# Reshaping a minibinder for a Streptomyces Roadblock/LAMTOR2 protein

A phenylalanine on a glycine- and proline-rich loop marks the binding site of this target, a Roadblock/LAMTOR2 domain-containing protein from Streptomyces. Several aspartates lie around the site. The structures and binding effects described here all come from computation, and none has been measured in a laboratory.

Target sequence: MIIQFTVRPDQGPPGGFDLGDMLWRGDLGEANSAGHHPDQGMMIHLAVTQLLDAMSGLLAGGTATSSFVGTDSSFTLTFKAVRAGVSVASASGKVAVVSRAALAITLLRAAEELADSTAASLPADDGVLDDYTAALNRFRGIAHAL

Starting binder, 87 residues: NLEELIDELRELLKEAAKTTDEEEKEELLEKIHEVAEEILEEFQKTKDEEMKRRVKRLFKVVRKVFKKGNKILFNLFKDIYEIVFSQ

Backbone model:
Amino acid sequence: MIIQFTVRPDQGPPGGFDLGDMLWRGDLGEANSAGHHPDQGMMIHLAVTQLLDAMSGLLAGGTATSSFVGTDSSFTLTFKAVRAGVSVASASGKVAVVSRAALAITLLRAAEELADSTAASLPADDGVLDDYTAALNRFRGIAHAL
Amino acid sequence: NLEELIDELRELLKEAAKTTDEEEKEELLEKIHEVAEEILEEFQKTKDEEMKRRVKRLFKVVRKVFKKGNKILFNLFKDIYEIVFSQ
């Protein structure tokens, strides 16, 4: 399974409210926020922060199902704990069934890449940066324990 | 419409977060206040439940972010949040 978080071009210096996209590609299908009408892009740092917290709950075994909706868009993902791991679906159908460890590592890498590319350039007193970093640190702990 | 207002608010927030000139920032904050009130008016009129959920998520996150950095915007989004979530 492939997960990519991107910041849209031509938004000036990096900012906590920058618009971006998610791509989720698996053996069963694909979910992509880009290329839709109406637009499904989202404030990507805020969206990934919420996603990391939702996946922390699911992968730590606290919930059986988790839904994600973009912070300011209609982009949707549903995650269900199943015997083989986690079922990932979008509004248009299934994307993949992957192991808990594979989901955790793939999501962690995508979120760390976003942090390295743009989130590290946000102002030090930015509440978006604080929330993103806290969520990433919590999720990293869970991913390493799987 | 509400989608256009949400897009306008996002662009204003991005500009306000990136500007270093305090006078320009104050002007942007005034515009943010006006657009946020327009969003509230449209929120109360609309029957589109998905759009209402979008507005609720947006205001919840923006209010939390401004709590640390801008008391004027925090109080604005706090007041609007209470109206939105009392509906």
């Amino acid at each position: 399974m492939i997960i990519q978080f991107t910041v849209r071009p031509d938004q000036g210096p990096p900012g906590g409210f920058d618009l971006g996209d998610m791509l989720w590609r698996g053996d069963l299908g694909e979910a992509n926020s880009a290329g839709h009408h109406p637009d499904q892009g989202m404030m990507i740092h805020l969206a990934v922060t919420q996603l990391l917290d939702a996946m922390s709950g699911l992968l730590a075994g606290g919930t059986a199902t988790s839904s994600f909706v973009g912070t300011d868009s209609s982009f949707t993902l549903t995650f269900k704990a199943v015997r083989a791991g986690v079922s990932v679906a979008s509004a248009s159908g299934k994307v993949a069934v992957v192991s808990r460890a594979a989901l955790a590592i793939t999501l962690l890498r995508a979120a760390e890449e976003l942090a390295d590319s743009t989130a590290a350039s946000l102002p030090a007193d930015d509440g978006v940066l604080d929330d993103y970093t806290a969520a990433l640190n919590r999720f990293r702990g869970i991913a390493h324990a799987l | 419409n509400l989608e256009e207002l949400i897009d306008e608010l996002r662009e204003l927030l991005k500009e306000a977060a990136k500007t270093t000139d305090e006078e320009e920032k104050e002007e942007l904050l005034e515009k943010i206040h006006e657009v946020a009130e327009e969003i509230l008016e449209e929120f109360q009129k609309t029957k589109d439940e998905e759009m209402k959920r979008r507005v609720k998520r947006l205001f919840k996150v923006v209010r939390k972010v401004f709590k640390k950095g801008n008391k004027i915007l925090f109080n604005l989004f706090k007041d609007i949040y209470e109206i939105v979530f009392s509906q």

Each variant is made from the working design, the best so far, and compared with it. Replacements are always in the binder, and the target's residues are identified as such.

## L13K

What happens when lysine replaces leucine in helix 1? L13K is predicted to destabilize the complex and is dropped. L13 rests against target F17, whereas the variant has no reliable modelled pose. A charged tip probably suits that aromatic ring less well than leucine does.

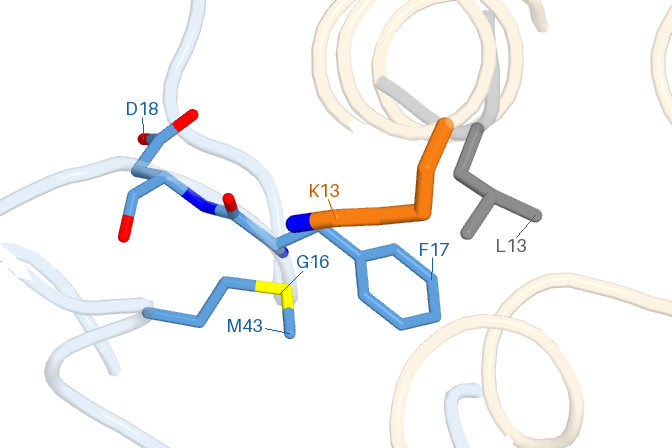
L13K laid onto the earlier design's pose near target F17, D18 and M43, with the old side chain gray, the new one orange and the target's residues blue. Throughout, dashed lines are the polar contacts of just the one model drawn; only those that persist from model to model count as bonds in the text.

## K18Q

How does a neutral amide fare further along helix 1? The predicted effect of K18Q is positive, and it joins the working design. Glutamine keeps the hydrogen bond to the backbone of target P13, giving up the one to Q11 and the salt bridge with D18. Binder K14 picks up the target's Q11 backbone and leaves F17. Perhaps one lysine serves this loop better than two.

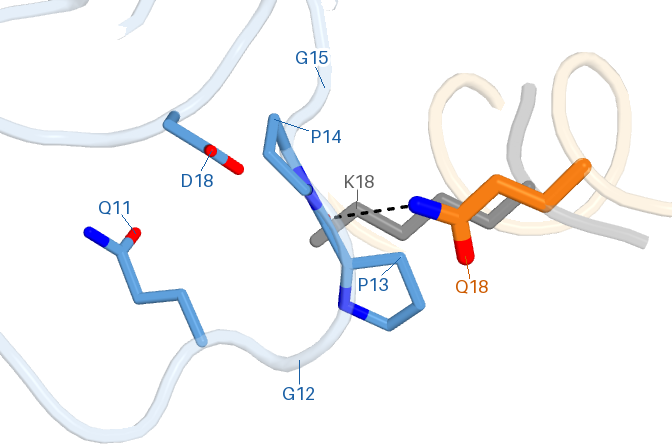
K18Q with target Q11, P13, P14 and D18.

## E11L and G69R

What do leucine in helix 1 and arginine in the loop after helix 3 do together? They are predicted to stabilize the complex greatly, and both are kept. Position 11 has no lasting target contact either way. G69 only grazes target D125, but R69 lies against G127 and forms a salt bridge with D131. Binder R10 also gains a hydrogen bond to the target's F17 backbone, while binder V65 leaves target V128. Charge pairing is a plausible explanation, though neither replacement is tested alone.

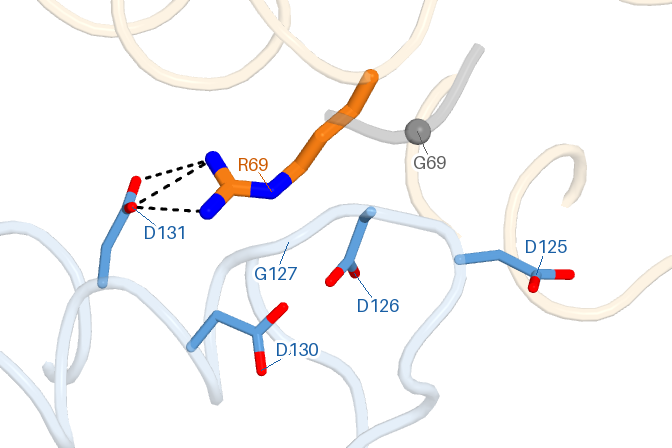
G69R with target D125, G127, D130 and D131.

## K14L

Can leucine stand in for this helix 1 lysine? K14L has a strongly negative predicted effect and is discarded. K14 hydrogen-bonds to the backbone of target Q11 and P13 and pairs with D18. With leucine, no dependable pose emerges, suggesting that this polar loop accommodates greasy bulk poorly.

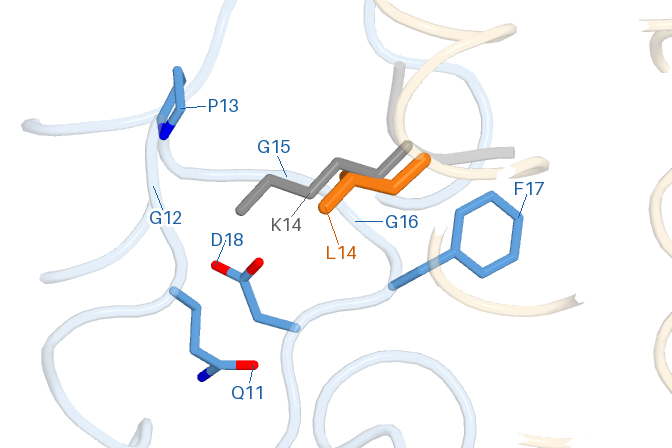
K14L with target Q11, P13 and D18.

## K14H

What about histidine at the same position? K14H is predicted to destabilize the complex sharply, so lysine stays. Histidine hydrogen-bonds to target D18 but loses the salt bridge and the backbone bonds. Elsewhere, binder K68 pairs with target D131 and binder A17 leaves target D126. The rigid ring may occupy space without reaching lysine's partners.

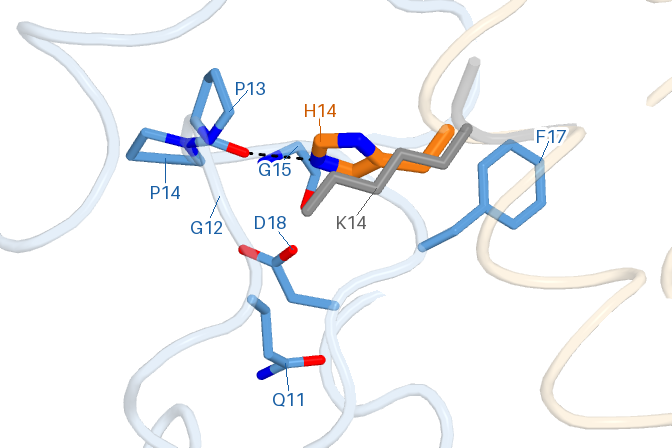
K14H with target Q11, P13 and D18.

## R10Y

How does tyrosine compare with arginine in helix 1? The predicted effect of R10Y is strongly negative, and it is set aside. R10 lies across target F17, L19 and M43 and hydrogen-bonds to Q11 and the F17 backbone. The variant cannot be placed with confidence. A stiff ring probably cannot copy arginine's combination of a flexible stem and a polar tip.

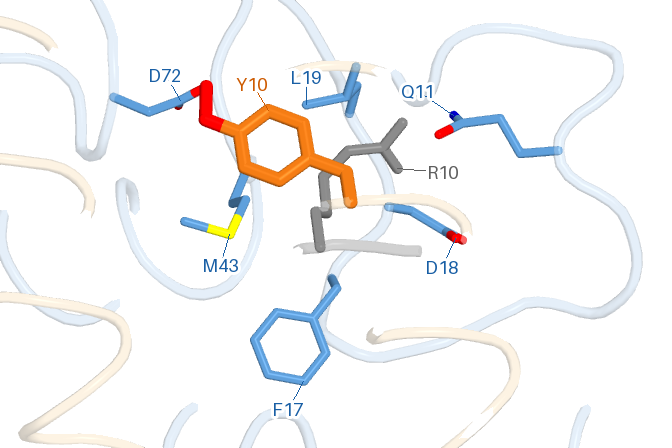
R10Y with target Q11, F17, L19 and M43.

## K60D

What follows a charge reversal in helix 3? K60D is predicted to stabilize the complex and is carried forward. Neither side chain holds a target contact, yet binder V65 regains target V128, and binder R69 adds a hydrogen bond to the target's G127 backbone. The benefit appears indirect, and the contacts do not reveal its cause.

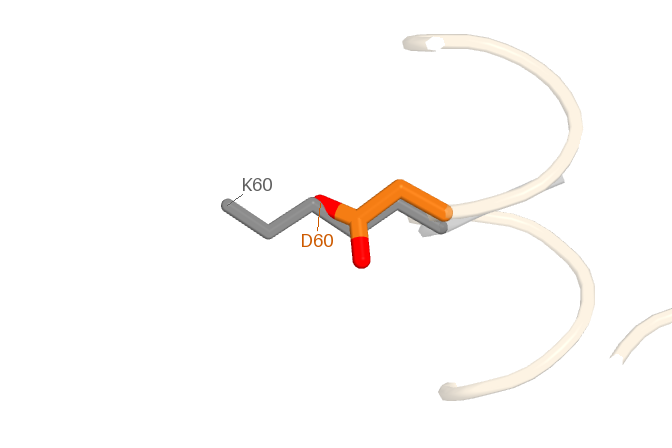
K60D, with no target residue close enough to be drawn.

## E3Y and A17E

What comes of adding tyrosine and glutamate to helix 1? The predicted effect is about neutral, and neither is adopted. Y3 settles against target P38, which E3 only brushes. Unlike alanine, binder E17 reaches target F17, but it brings negative charge near D126, and binder V65 loses target V128. Added packing and repulsion may cancel.

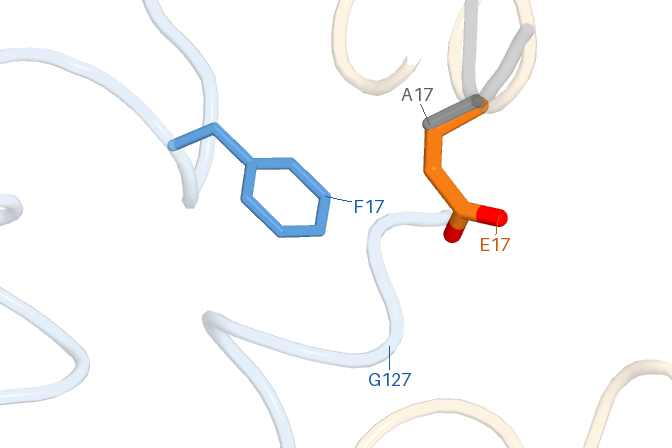
A17E with target F17 and G127.

## A17N and R69Q

How do amides fare in helix 1 and the loop after helix 3? This pair is predicted to destabilize the complex and is dropped. N17 adds contact with target F17 and a hydrogen bond to D126. Q69 preserves arginine's contacts with target G127, but the salt bridge to D131 becomes a hydrogen bond. Losing charge beside the aspartates may outweigh the additions, though the two effects cannot be separated.

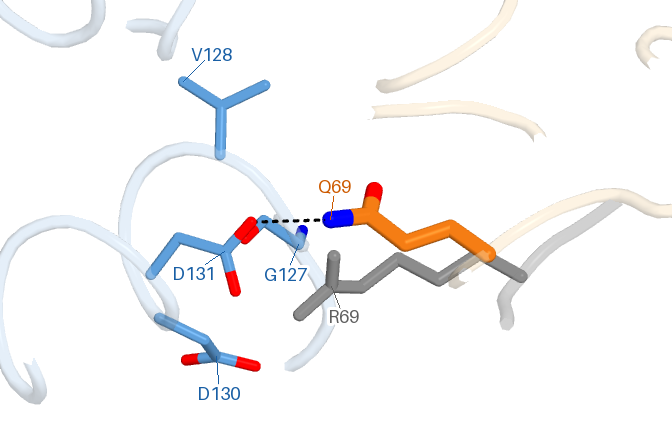
R69Q with target G127, D130 and D131.

## R54H and R57G

What if two helix 3 arginines become histidine and glycine? The predicted effect is negative, and the working design stands. H54 lies against target D72 and S73, its backbone hydrogen bond shifting from D72 to S73. G57 loses arginine's contact with target V69 and T71, and binder R10 loses its bond to target Q11. Glycine may leave a gap and loosen the helix, but histidine could share the blame.

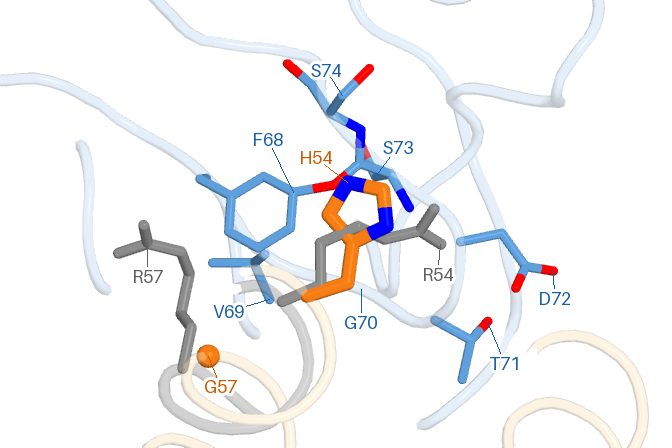
R54H and R57G with target V69, T71, D72 and S73.

## R69I and S86E

What do isoleucine in the loop and glutamate in helix 4 bring? Together they are predicted to destabilize the complex severely, and neither is kept. I69 merely skims target D125, losing arginine's hold on G127 and D131, while position 86 stays clear of the target. Binder K68 takes over target D131, and binder V65 replaces F66 against target F17. As with glutamine, the result suggests that this acidic patch favors a positive charge at 69.

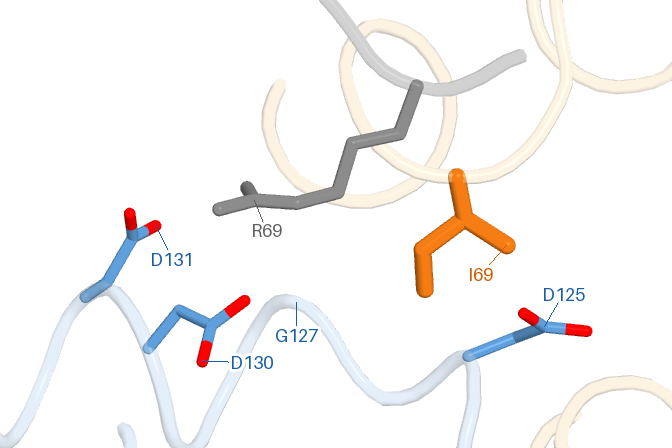
R69I with target D125, G127, D130 and D131.

## K14M and Q18L

How do two hydrophobic replacements in helix 1 fare? Their predicted effect is heavily negative, so both are discarded. In the working design, K14 binds the target's Q11 and P13 backbone and D18, while Q18 binds the P13 and P14 backbone. The variant has no trustworthy pose. Neither new side chain can donate a hydrogen bond, which may leave the loop's polar groups covered but unpaired.

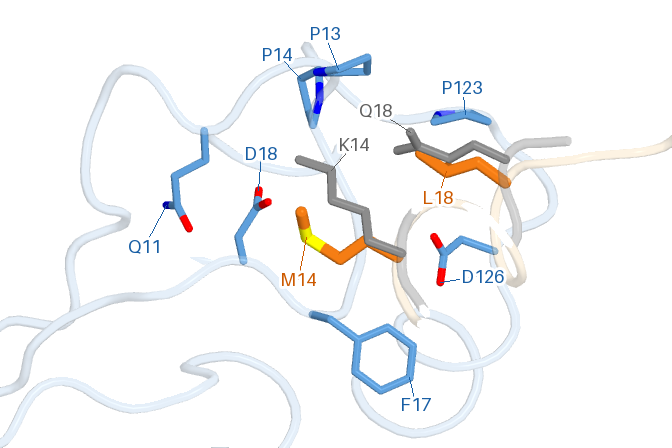
K14M and Q18L with target Q11, P13, P14 and D18.

## E37Y and V61A

What results from tyrosine in helix 2 and alanine in helix 3? The pair is predicted to stabilize the complex and enters the working design. Position 37 makes no lasting target contact before or after. V61 presses on target L46 and T71, whereas A61 only brushes Q50 and T71, and binder E50 leaves target S74. A smaller side chain might ease crowding, but the contacts alone do not explain the gain.

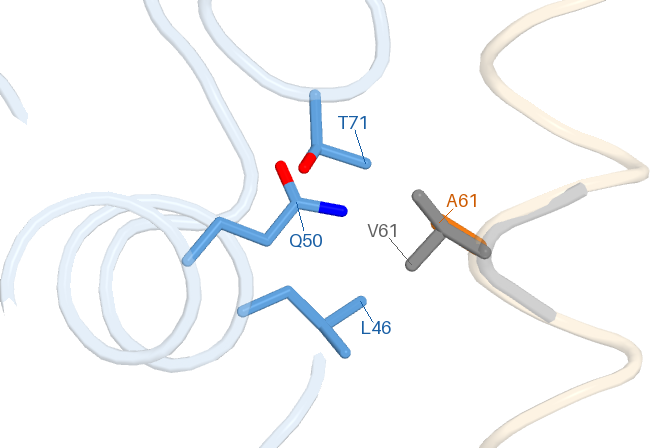
V61A with target L46, Q50 and T71.

## R57N and L58V

What happens when two neighbors in helix 3 are shortened? The predicted effect is positive, and both are retained. R57 touches target V69 and bonds to the S73 backbone, while N57 instead rests on T71 and bonds to the D72 backbone. V58 sits against target M43 and D72, which leucine hardly reaches. Binder E50 regains target S74, though binder R10 loses its bond to the target's F17 backbone. The compact pair may let the helix sit closer.

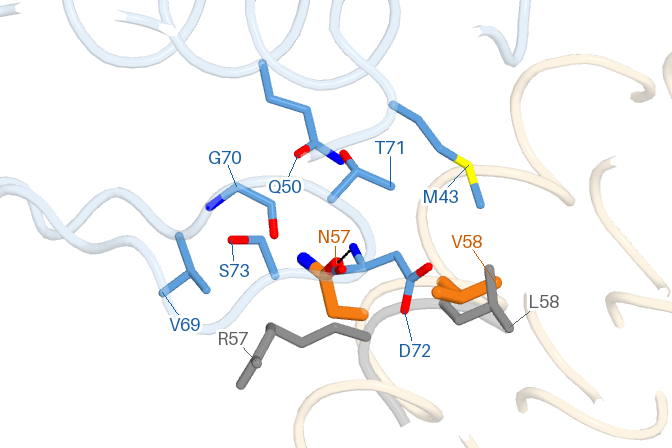
R57N and L58V with target M43, V69, T71, D72 and S73.

## R10Y and K14S

How does tyrosine at 10 behave alongside serine at 14? This helix 1 pair is predicted to destabilize the complex greatly and is dropped. R10 covers target F17, L19 and M43, and K14 binds Q11, P13 and D18, but the variant yields no reliable pose. R10Y is already damaging alone in an earlier working design, so serine's share is unknown.

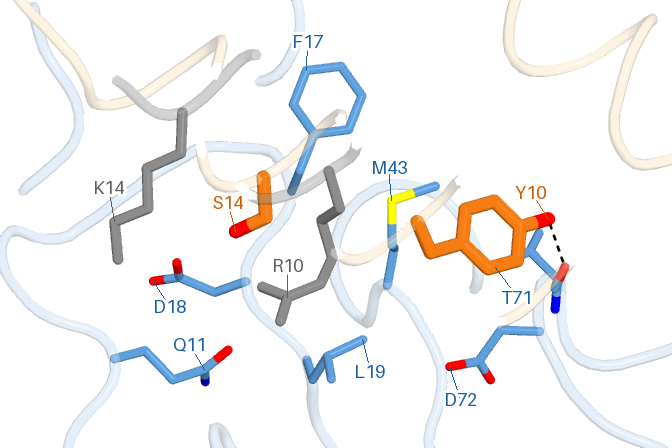
R10Y and K14S with target Q11, F17, D18, L19 and M43.

## N57H and V58K

What do histidine and lysine do in helix 3? Their predicted effect is strongly negative, and neither is adopted. H57 touches target V69 in place of T71 and D72, and K58 only grazes M43 and T71. Binder E50 and R54 lose contacts along the target's D72–S74 stretch, although binder R10 bonds to the F17 backbone again and binder V62 reaches target M43. The larger pair probably displaces the helix from that stretch.

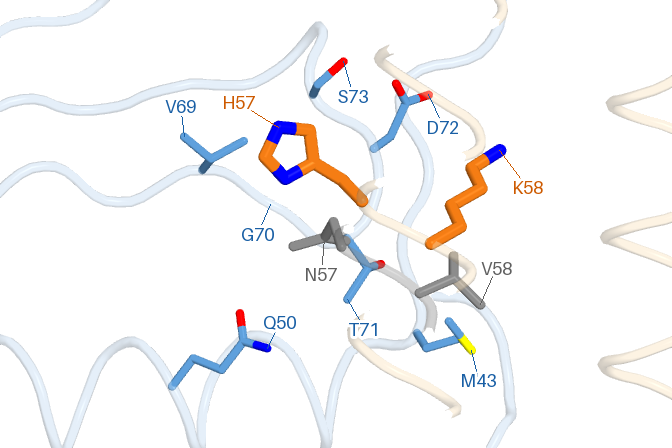
N57H and V58K with target M43, V69, T71 and D72.

## K14A and N57T

How do alanine in helix 1 and threonine in helix 3 compare? Predicted stability is essentially unchanged, so the working design stays. A14 gives up lysine's hydrogen bonds and salt bridge, just brushing target P13, P14 and G15. T57 keeps the bond to the target's D72 backbone but leaves T71, and binder A61 reaches target L46. Lysine is therefore not indispensable in this combination. Ill-fitting bulk at 14 may cost more than empty space, unless threonine is offsetting a loss.

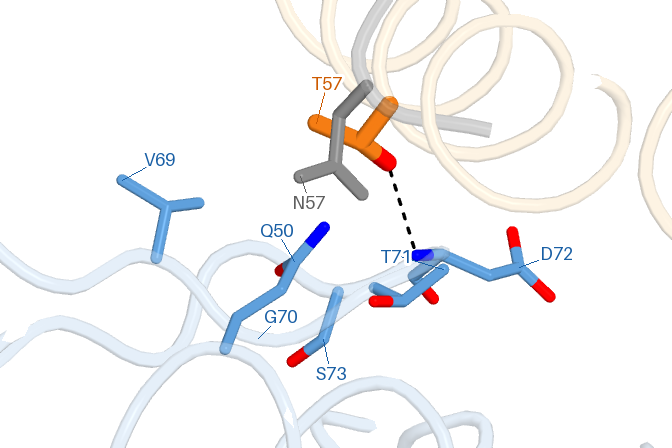
N57T with target T71, D72 and S73.

## N57H and V58Y

What if histidine at 57 is paired with tyrosine? The variant is predicted to destabilize the complex markedly and is set aside. Y58 preserves valine's contacts with target M43 and D72, while H57 again trades T71 and the D72 backbone for V69. Histidine is the shared suspect in both pairings, but is never tested alone.

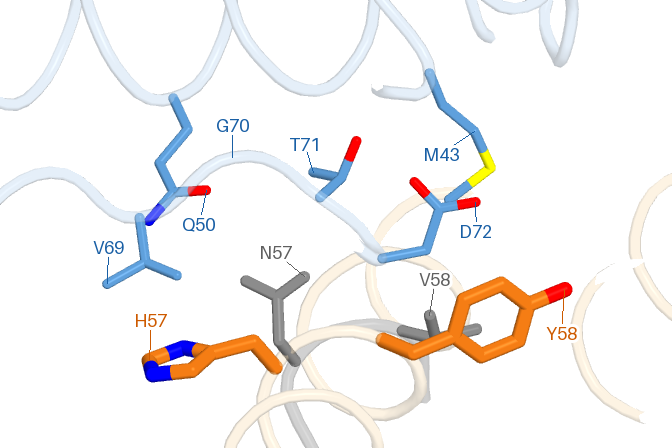
N57H and V58Y with target M43, V69, T71 and D72.

## R10M and V65N

What follows from methionine in helix 1 and asparagine in helix 3? The predicted effect is strongly negative, and both are dropped. R10 lies on target F17, L19 and M43, and V65 on F17, G127 and V128. The variant has no dependable pose. Methionine removes a charge and asparagine puts a polar group on a hydrophobic patch, so either could be responsible.

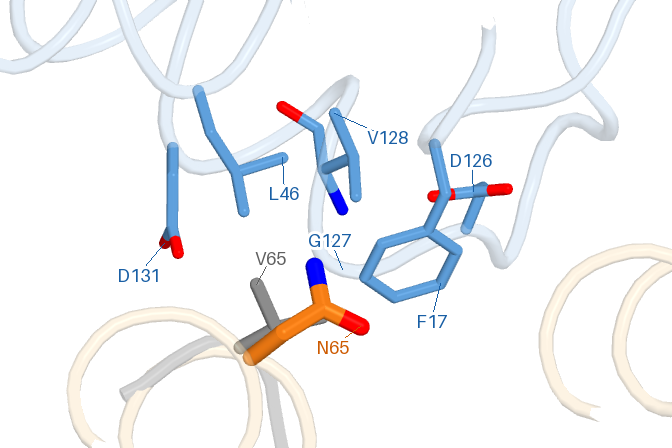
V65N laid onto the earlier design's pose near target F17, G127 and V128.

## The resulting design

The best design overall is the R57N and L58V variant, which also carries E11L, K18Q, E37Y, K60D, V61A and G69R. It is predicted to form a far more stable complex than the starting binder, and its interface is modelled with confidence.

Final sequence: NLEELIDELRLLLKEAAQTTDEEEKEELLEKIHEVAYEILEEFQKTKDEEMKRRVKNVFDAVRKVFKKRNKILFNLFKDIYEIVFSQ

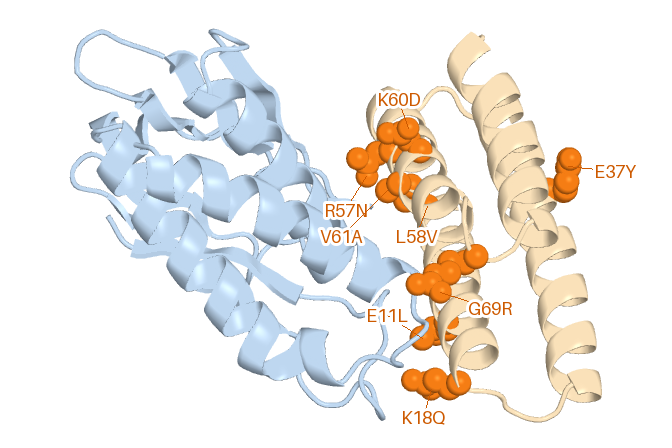
The whole final complex, with the target pale blue, the binder pale orange and the side chains that differ from the start as orange spheres.

## What this target wants

The predictions favor a hydrophobic collar around target F17, made of binder L13, V62, V65 and F66 and the stem of R10. They favor keeping arginine at 10, where it also covers target L19 and M43. Lysine at 13 and tyrosine at 10 are each unfavorable alone.

Along the target's Q11–D18 loop, the predictions favor hydrogen-bond donors: lysine at 14 and glutamine at 18. Alanine at 14 is tolerated together with N57T, but leucine and histidine are best avoided. Near target D130 and D131 they favor arginine at 69, which pairs with D130 in the final model.

Against the target's T71–S74 loop, the favored arrangement is R54, a small polar residue at 57 that bonds to the D72 backbone, and a compact valine at 58, with alanine nearby at 61. Variants with glycine or histidine at 57, or lysine or tyrosine at 58, are predicted to be less stable, although these replacements are only seen in pairs.